Fitting a minibinder to a phosphopantetheinyl transferase domain

The surface in question is a stretch of beta strands and their flanking loops, where nonpolar side chains lie among polar and charged ones. It belongs to a 4'-phosphopantetheinyl transferase domain-containing protein from an unclassified Acidovorax, and the binder is an 86-residue miniprotein. No experiment stands behind what follows: structures and binding outcomes are all predictions.

Target sequence: MIALADPCGVMHLGVDIEQQRSDLDADVMLGVVCTAQERDSVRRAPDVLSAFYQRWVGKEAVLKAIGIGVAEHLCSIDISPQADGRLAIASEVPEWNGFQAMALPAPPGYAAALAWRTKEST

Starting binder: NSSDSIRVFSPEEIDPNMDPKQAKFDRKLQEKIGERLSEIAEKMKKENPGAPSTPNEVAALLSSDEFFELMAEIAKEVLAELEAEQ

This is the structural model for those sequences.
Amino acid sequence: MIALADPCGVMHLGVDIEQQRSDLDADVMLGVVCTAQERDSVRRAPDVLSAFYQRWVGKEAVLKAIGIGVAEHLCSIDISPQADGRLAIASEVPEWNGFQAMALPAPPGYAAALAWRTKEST
Amino acid sequence: NSSDSIRVFSPEEIDPNMDPKQAKFDRKLQEKIGERLSEIAEKMKKENPGAPSTPNEVAALLSSDEFFELMAEIAKEVLAELEAEQ
Repeated sequence: MIALADPCGVMHLGVDIEQQRSDLDADVMLGVVCTAQERDSVRRAPDVLSAFYQRWVGKEAVLKAIGIGVAEHLCSIDISPQADGRLAIASEVPEWNGFQAMALPAPPGYAAALAWRTKEST
Repeated sequence: NSSDSIRVFSPEEIDPNMDPKQAKFDRKLQEKIGERLSEIAEKMKKENPGAPSTPNEVAALLSSDEFFELMAEIAKEVLAELEAEQ
């Protein structure tokens, strides 16, 4: 029987949790972390701080799951939160579009996310 | 300072100035995810010796919906445990 194996040979799972700090310069952080599309969505959200950190922890979780850990990749990932708690991922790096993410329950004042790769990734 | 926030961290390498509750949540979550996937892998291995044998391999076989539901269940368990410890 042929074993079912990921071509990369390593399962990718990442988790991140961040304290939602209101003392940061929001315009600077939006410029460093978010894509233009995300900045527009975050600025329109009812809770801008929560919307910003949801994207940030999602990207951190994805990068940890990928195993790259490179700062300049934050703007290479676009996060779109879904009503069911999923975080839709879009990236110009084709390999990264095989990852999925979700928002996790977190203590008050925090945001948390989980990211992973599955063989049904689309 | 976004570059400092991208590093891949283990629970043991988390910033020592981090809120202890945040660090504890992260550690418990990672531990419980690993435990649950290992339990699934062991069940599969008993049924089929050629089946996945690691948490990572099990996660790769779950559908997106199955994995989402599993992670949501685990996160609720961790939160309940943290609340009970207060």

Each step mutates the best design so far, the baseline, and is compared with it. The starting binder has no reliably modelled position on the target.

In step 1, D65W+F68W is predicted to decrease the binder's affinity for the target. Both mutations put tryptophan into helix 3, one replacing a charge and the other a smaller ring. Neither version docks convincingly, so there are no contacts to explain the drop. The starting design remains the baseline.

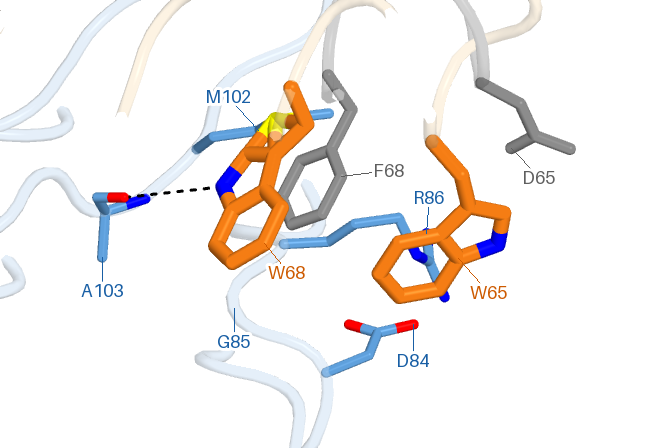
D65W+F68W near the target's D84, G85, R86 and M102, with old side chains gray, new ones orange and target residues blue. The close-ups each come from a single predicted structure, whose polar contacts are dashed; only those that persist from model to model count as bonds in the text.

Following P55G+M71Q in step 2, the modelled complex is less stable. Glycine replaces a rigid proline in helix 2, and a polar amide replaces methionine in helix 3. Either might be costly, but the docking is still too uncertain to say. Both are dropped.

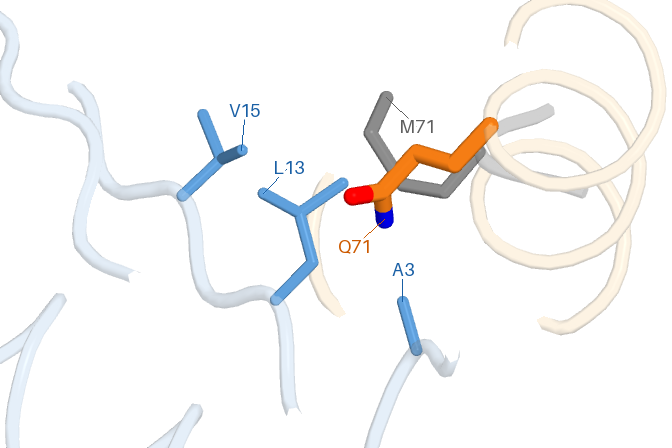
M71Q near the target's A3, L13 and V15, with the old binder overlaid on the new pose.

Introducing I6L+E13D in step 3 raises the predicted affinity. The binder now has a credible pose, in which L6 grazes the target's M11 and D13 makes no lasting contact. So little contact hardly explains the gain, and neither of these conservative loop mutations can be credited alone. The pair becomes the baseline.

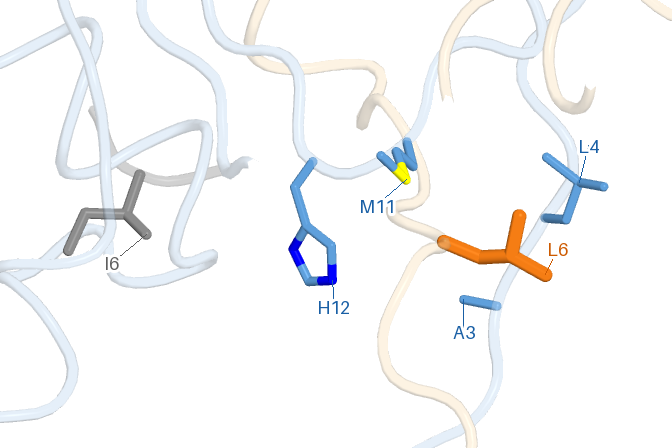
I6L near the target's M11 and H12, with the old binder overlaid on the new pose.

Step 4 evaluates K76R, and the result is predicted to bind about as tightly as the baseline. The lysine in helix 3 only brushes the target's P105, while arginine rests against it in a shifted pose. Both are long and positively charged, and the extra contact seems to add little. K76 stays.

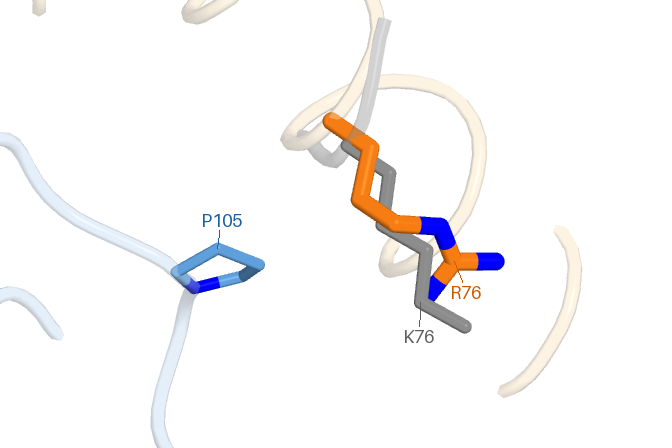
K76R beside the target's P105.

With L79V applied in step 5, predicted binding is greatly enhanced. Valine, late in helix 3, lies against the same target loop that leucine did: P105, A106 and P107. The pose shifts, and the binder's F25 in helix 1 gains contact with the target's A112. A shorter nonpolar side chain may let the whole binder settle more snugly. V79 joins the baseline.

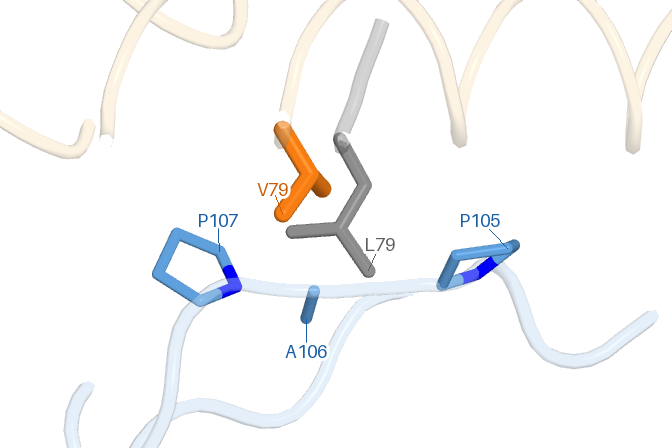
L79V against the target's P105, A106 and P107.

In step 6, N56Q sharply decreases the computed affinity. Asparagine in helix 2 sits against the target's M11, but glutamine, one methylene longer, finds no steady partner. The binder moves: its Q30, I33 and L37 pick up the target's V15, L114 and M11, while its K21 loses P107 and Y110 and its F25 loses L104. The site seems to need the shorter reach of asparagine, which is kept.

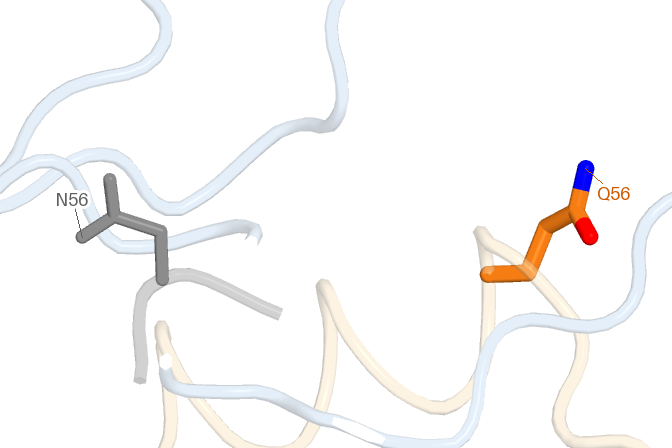
N56Q, with the old binder overlaid on the new pose and no target residue near enough to draw.

Following F9I+M71F in step 7, the complex is predicted to be less stable. Position 9, on the binder's strand, has no steady target contact with either residue. In helix 3, F71 keeps methionine's partners, the target's M102 and L114, and adds W116. The pose shifts and the binder's F67 reaches T118. A stiff ring may fit less well than flexible methionine, though F9I could equally be responsible. Neither is kept.

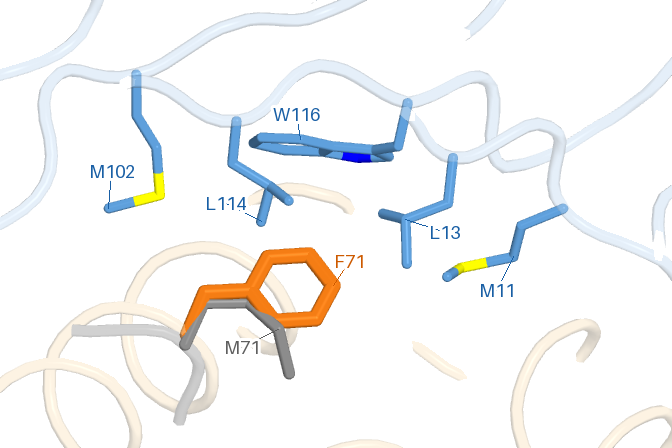
M71F among the target's M11, L13, M102, L114 and W116.

Introducing S2N+K21L in step 8 raises the modelled affinity. The binder's position 2 stays clear of the target. In helix 1, leucine takes over lysine's contacts with the target's P107 and Y110, with a shift in pose. Proline and tyrosine rings plausibly prefer an uncharged, greasy neighbor, but the two mutations are not tested apart. Both enter the baseline.

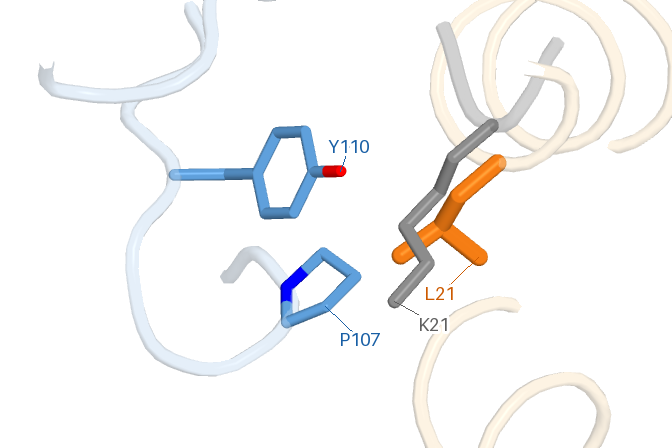
K21L against the target's P107 and Y110.

Step 9 tests N56R+F68W, giving a far looser predicted binder than the baseline. N56 lies against the target's V10 and M11 and hydrogen bonds to the M11 backbone, whereas arginine only skims V10. W68 adds the target's D84 and W116 to phenylalanine's G85, R86 and M102, but the binder shifts and its M71 loses M102. As with glutamine, a longer residue at 56 appears to forfeit a close fit, although tryptophan may share the blame. The baseline stands.

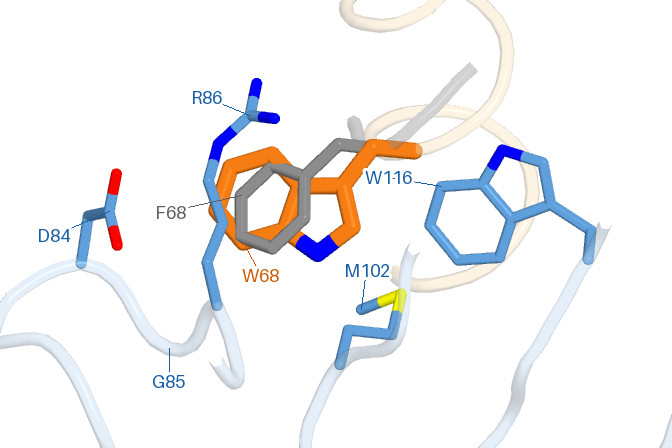
F68W among the target's D84, G85, R86, M102 and W116.

With E31F+F67Y in step 10, binding is expected to be much reduced. In helix 1, F31 reaches the target's P7, where glutamate had no steady partner. In helix 3, Y67 meets the target's W116 just as phenylalanine did, and the pose shifts. The added hydroxyl may be unwelcome in nonpolar surroundings, or the new ring at 31 may pull the binder out of place. Both are discarded.

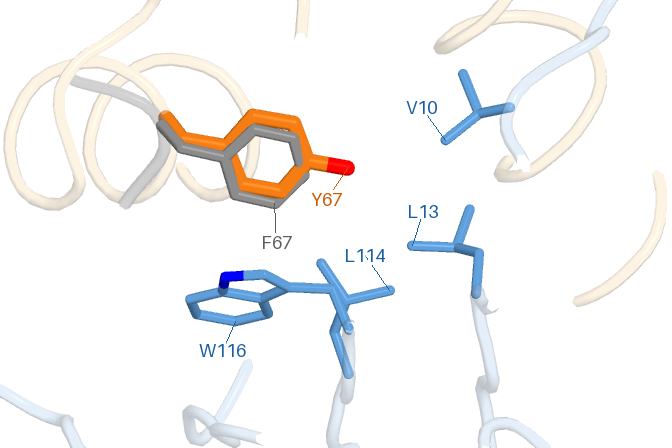
F67Y near the target's V10, L13, L114 and W116.

In step 11, F67L greatly decreases the predicted affinity. Leucine still touches the target's W116, but the interface rearranges. The binder's L21, F68 and M71 gain I17, W116 and M11 respectively, while its D19 loses a hydrogen bond to Y110, its M71 leaves M102 and its A75 leaves P105. Being hydrophobic is apparently not enough here: phenylalanine's size and flat shape may set how helix 3 sits. F67 stays.

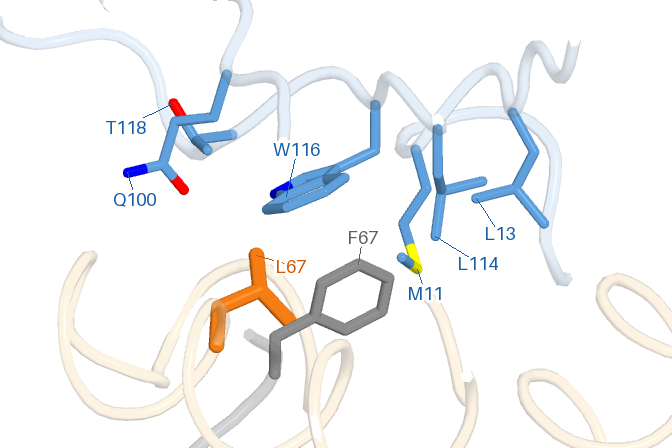
F67L near the target's M11, L13, L114 and W116.

Following S5V+L29I in step 12, the computed complex is less stable. The binder's loop position 5 has no steady target contact either way, and I29 in helix 1 meets the target's V15 as leucine did. The pose shifts, but the contacts offer no clear cause. Isoleucine's branch near the backbone might suit the helix less well. The pair is dropped.

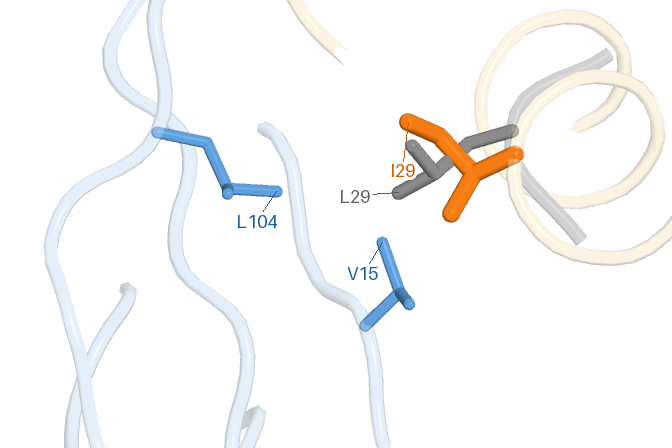
L29I near the target's V15 and L104.

Introducing D19V+D65W in step 13 sharply lowers the predicted affinity. In the baseline, the binder's loop residue D19 touches and hydrogen bonds to the target's Y110, and D65 in helix 3 forms a salt bridge with the target's R86. Neither replacement can supply a carboxylate's chemistry, and the mutant no longer docks reliably. Losing these polar anchors is a likely cause, though their shares are unknown. Both aspartates stay.

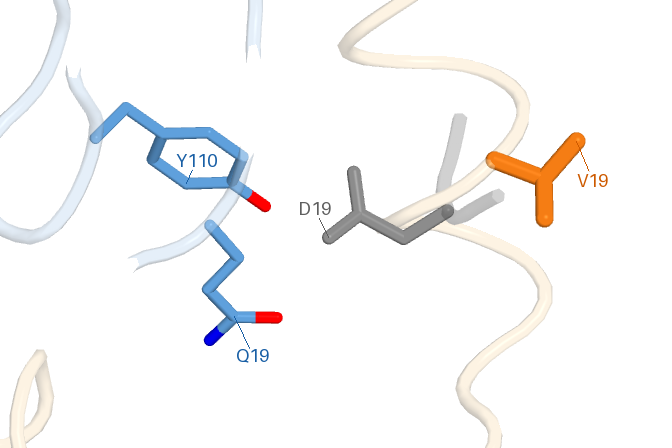
D19V near the target's Q19 and Y110.

Step 14 evaluates A60L+S64D, and the result is a tighter predicted binder than the baseline. In helix 2, alanine only grazes the target's K119, while leucine rests on M11. In helix 3, serine's hydrogen bond to the target's Q100 gives way to an aspartate that lies against Q100, T118 and K119 and hydrogen bonds to W116 and the K119 backbone.

The pose shifts too. The binder's L6 meets the target's L13, and its R7 touches H12 and pairs backbone to backbone with M11. Nonpolar packing and new hydrogen bonds could both contribute, and the two mutations are carried forward together.

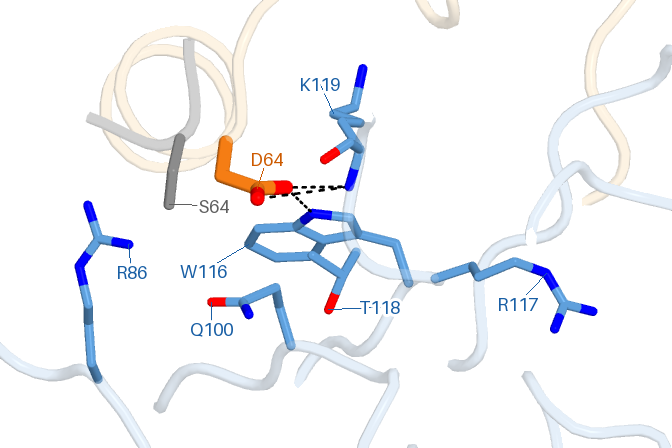
S64D among the target's Q100, W116, T118 and K119.

With S10G+A72M in step 15, predicted binding is roughly maintained. The binder's loop position 10 just brushes the target's V15 and K64 as either residue. In helix 3, methionine leans on the target's M102 and P105, which alanine scarcely reaches. The binder's R7 gains V10 and its F68 gains D84, but its V8 loses V15, so gains and losses may cancel. The baseline is unchanged.

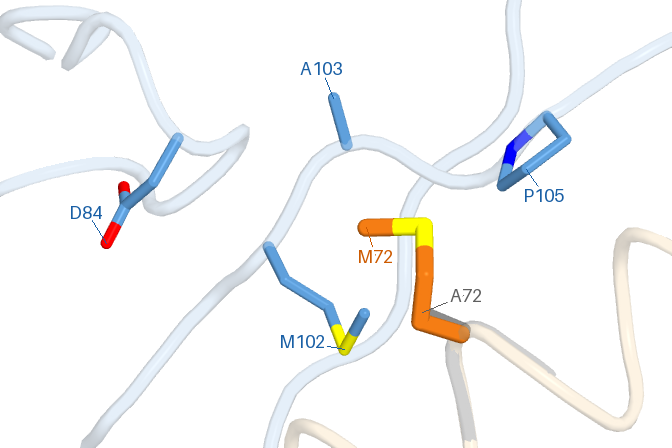
A72M near the target's D84, M102 and P105.

In step 16, D26L+A72M leaves the computed affinity about the same. Leucine in helix 1 covers the target's V15 and I17, where aspartate only grazed V15, and M72 again reaches M102 and P105. The binder's F9 gains V15 and its F68 gains D84, but its L6 loses L13 and its R7 loses backbone hydrogen bonds to M11 and L13. Extra packing may be offset by poorer strand pairing. Neither mutation is adopted.

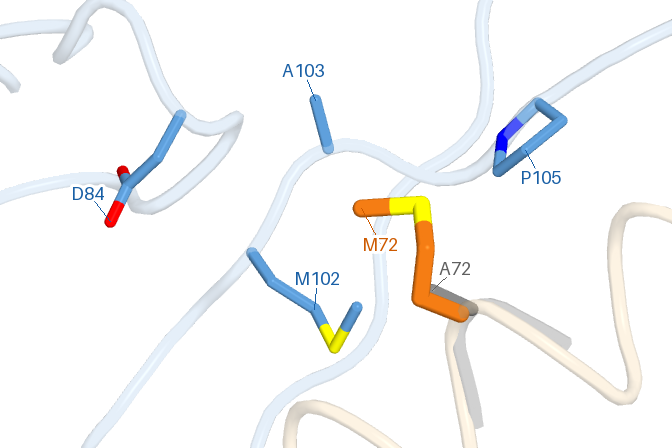
A72M, here paired with D26L, near the target's M102 and P105.

Following D26L alone in step 17, the modelled complex is about equally stable. Leucine again covers the target's V15 and I17, but the binder's strand gives ground: R7 loses the target's H12, V8 loses V15, and F9 loses its backbone hydrogen bond to V15. Leucine may be competing with the strand for this patch. D26 stays.

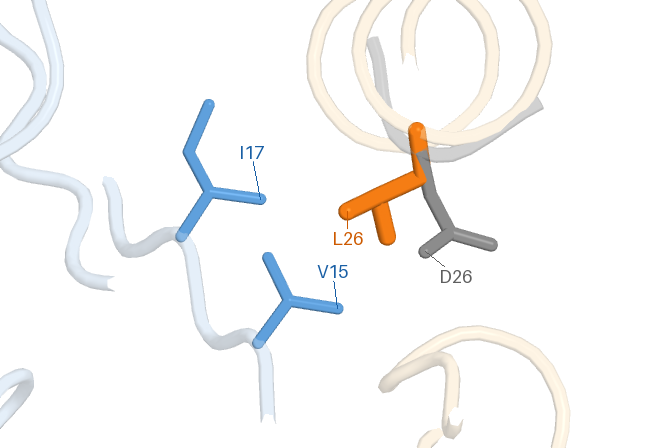
D26L against the target's V15 and I17.

Introducing A72M alone in step 18 keeps the predicted affinity roughly level. Methionine again improves on alanine's faint touch with the target's M102 and P105, and the binder's F68 gains D84. The contacts do not explain why this brings no benefit, and the baseline keeps A72.

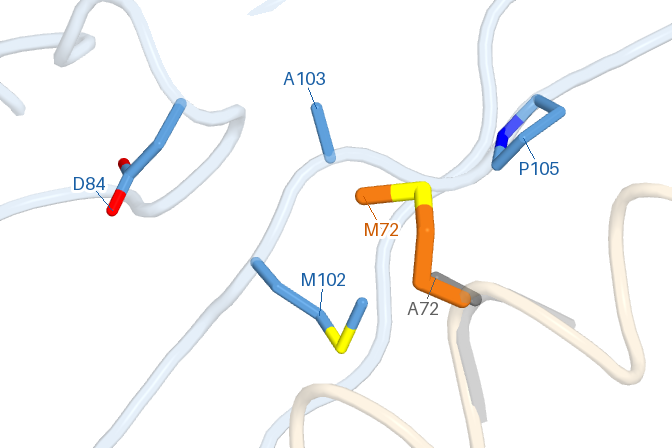
A72M on its own, beside the target's D84, M102 and P105.

The best design is the one from step 14, carrying S2N+I6L+E13D+K21L+A60L+S64D+L79V. It has a confidently modelled interface and is predicted to bind far better than the start.

Final binder: NNSDSLRVFSPEDIDPNMDPLQAKFDRKLQEKIGERLSEIAEKMKKENPGAPSTPNEVALLLSDDEFFELMAEIAKEVVAELEAEQ

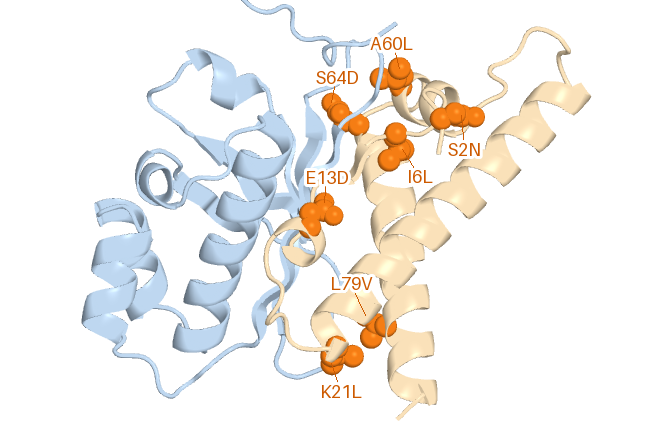
The whole final complex, with the target pale blue, the binder pale orange and side chains that differ from the start as orange spheres.

For this target, the predictions favor a binder that pairs a strand with the target's backbone and covers the neighboring nonpolar surface with helices. The binder's R7 and F9 supply that pairing, along the target's M11, L13 and V15. In helix 3, phenylalanine at 67 and 68 and methionine at 71 cover the target's W116, M102 and L114, and compact valine suits position 79 against the P105 to P107 loop. In helix 1, nonpolar L21, F25 and L29 cover the target's Y110, P107, A112 and V15, while L60 in helix 2 rests on M11.

Around that core, the models favor short polar side chains: the binder's N56 for the target's backbone near M11, D19 for Y110, D64 for W116 and the K119 backbone, and D65 for R86. The clearest evidence, from single mutations, supports V79, N56 and F67, while the other assignments rest on paired mutations or modelled contacts.

The predictions argue against lengthening residue 56, replacing the ring at 67, or making both 19 and 65 hydrophobic, and they give no encouragement to larger aromatics at 68 or 71. Added packing at 26, 72 or 76 brings no clear predicted gain. What they favor is a side chain sized to its site that leaves the strand pairing and polar anchors in place.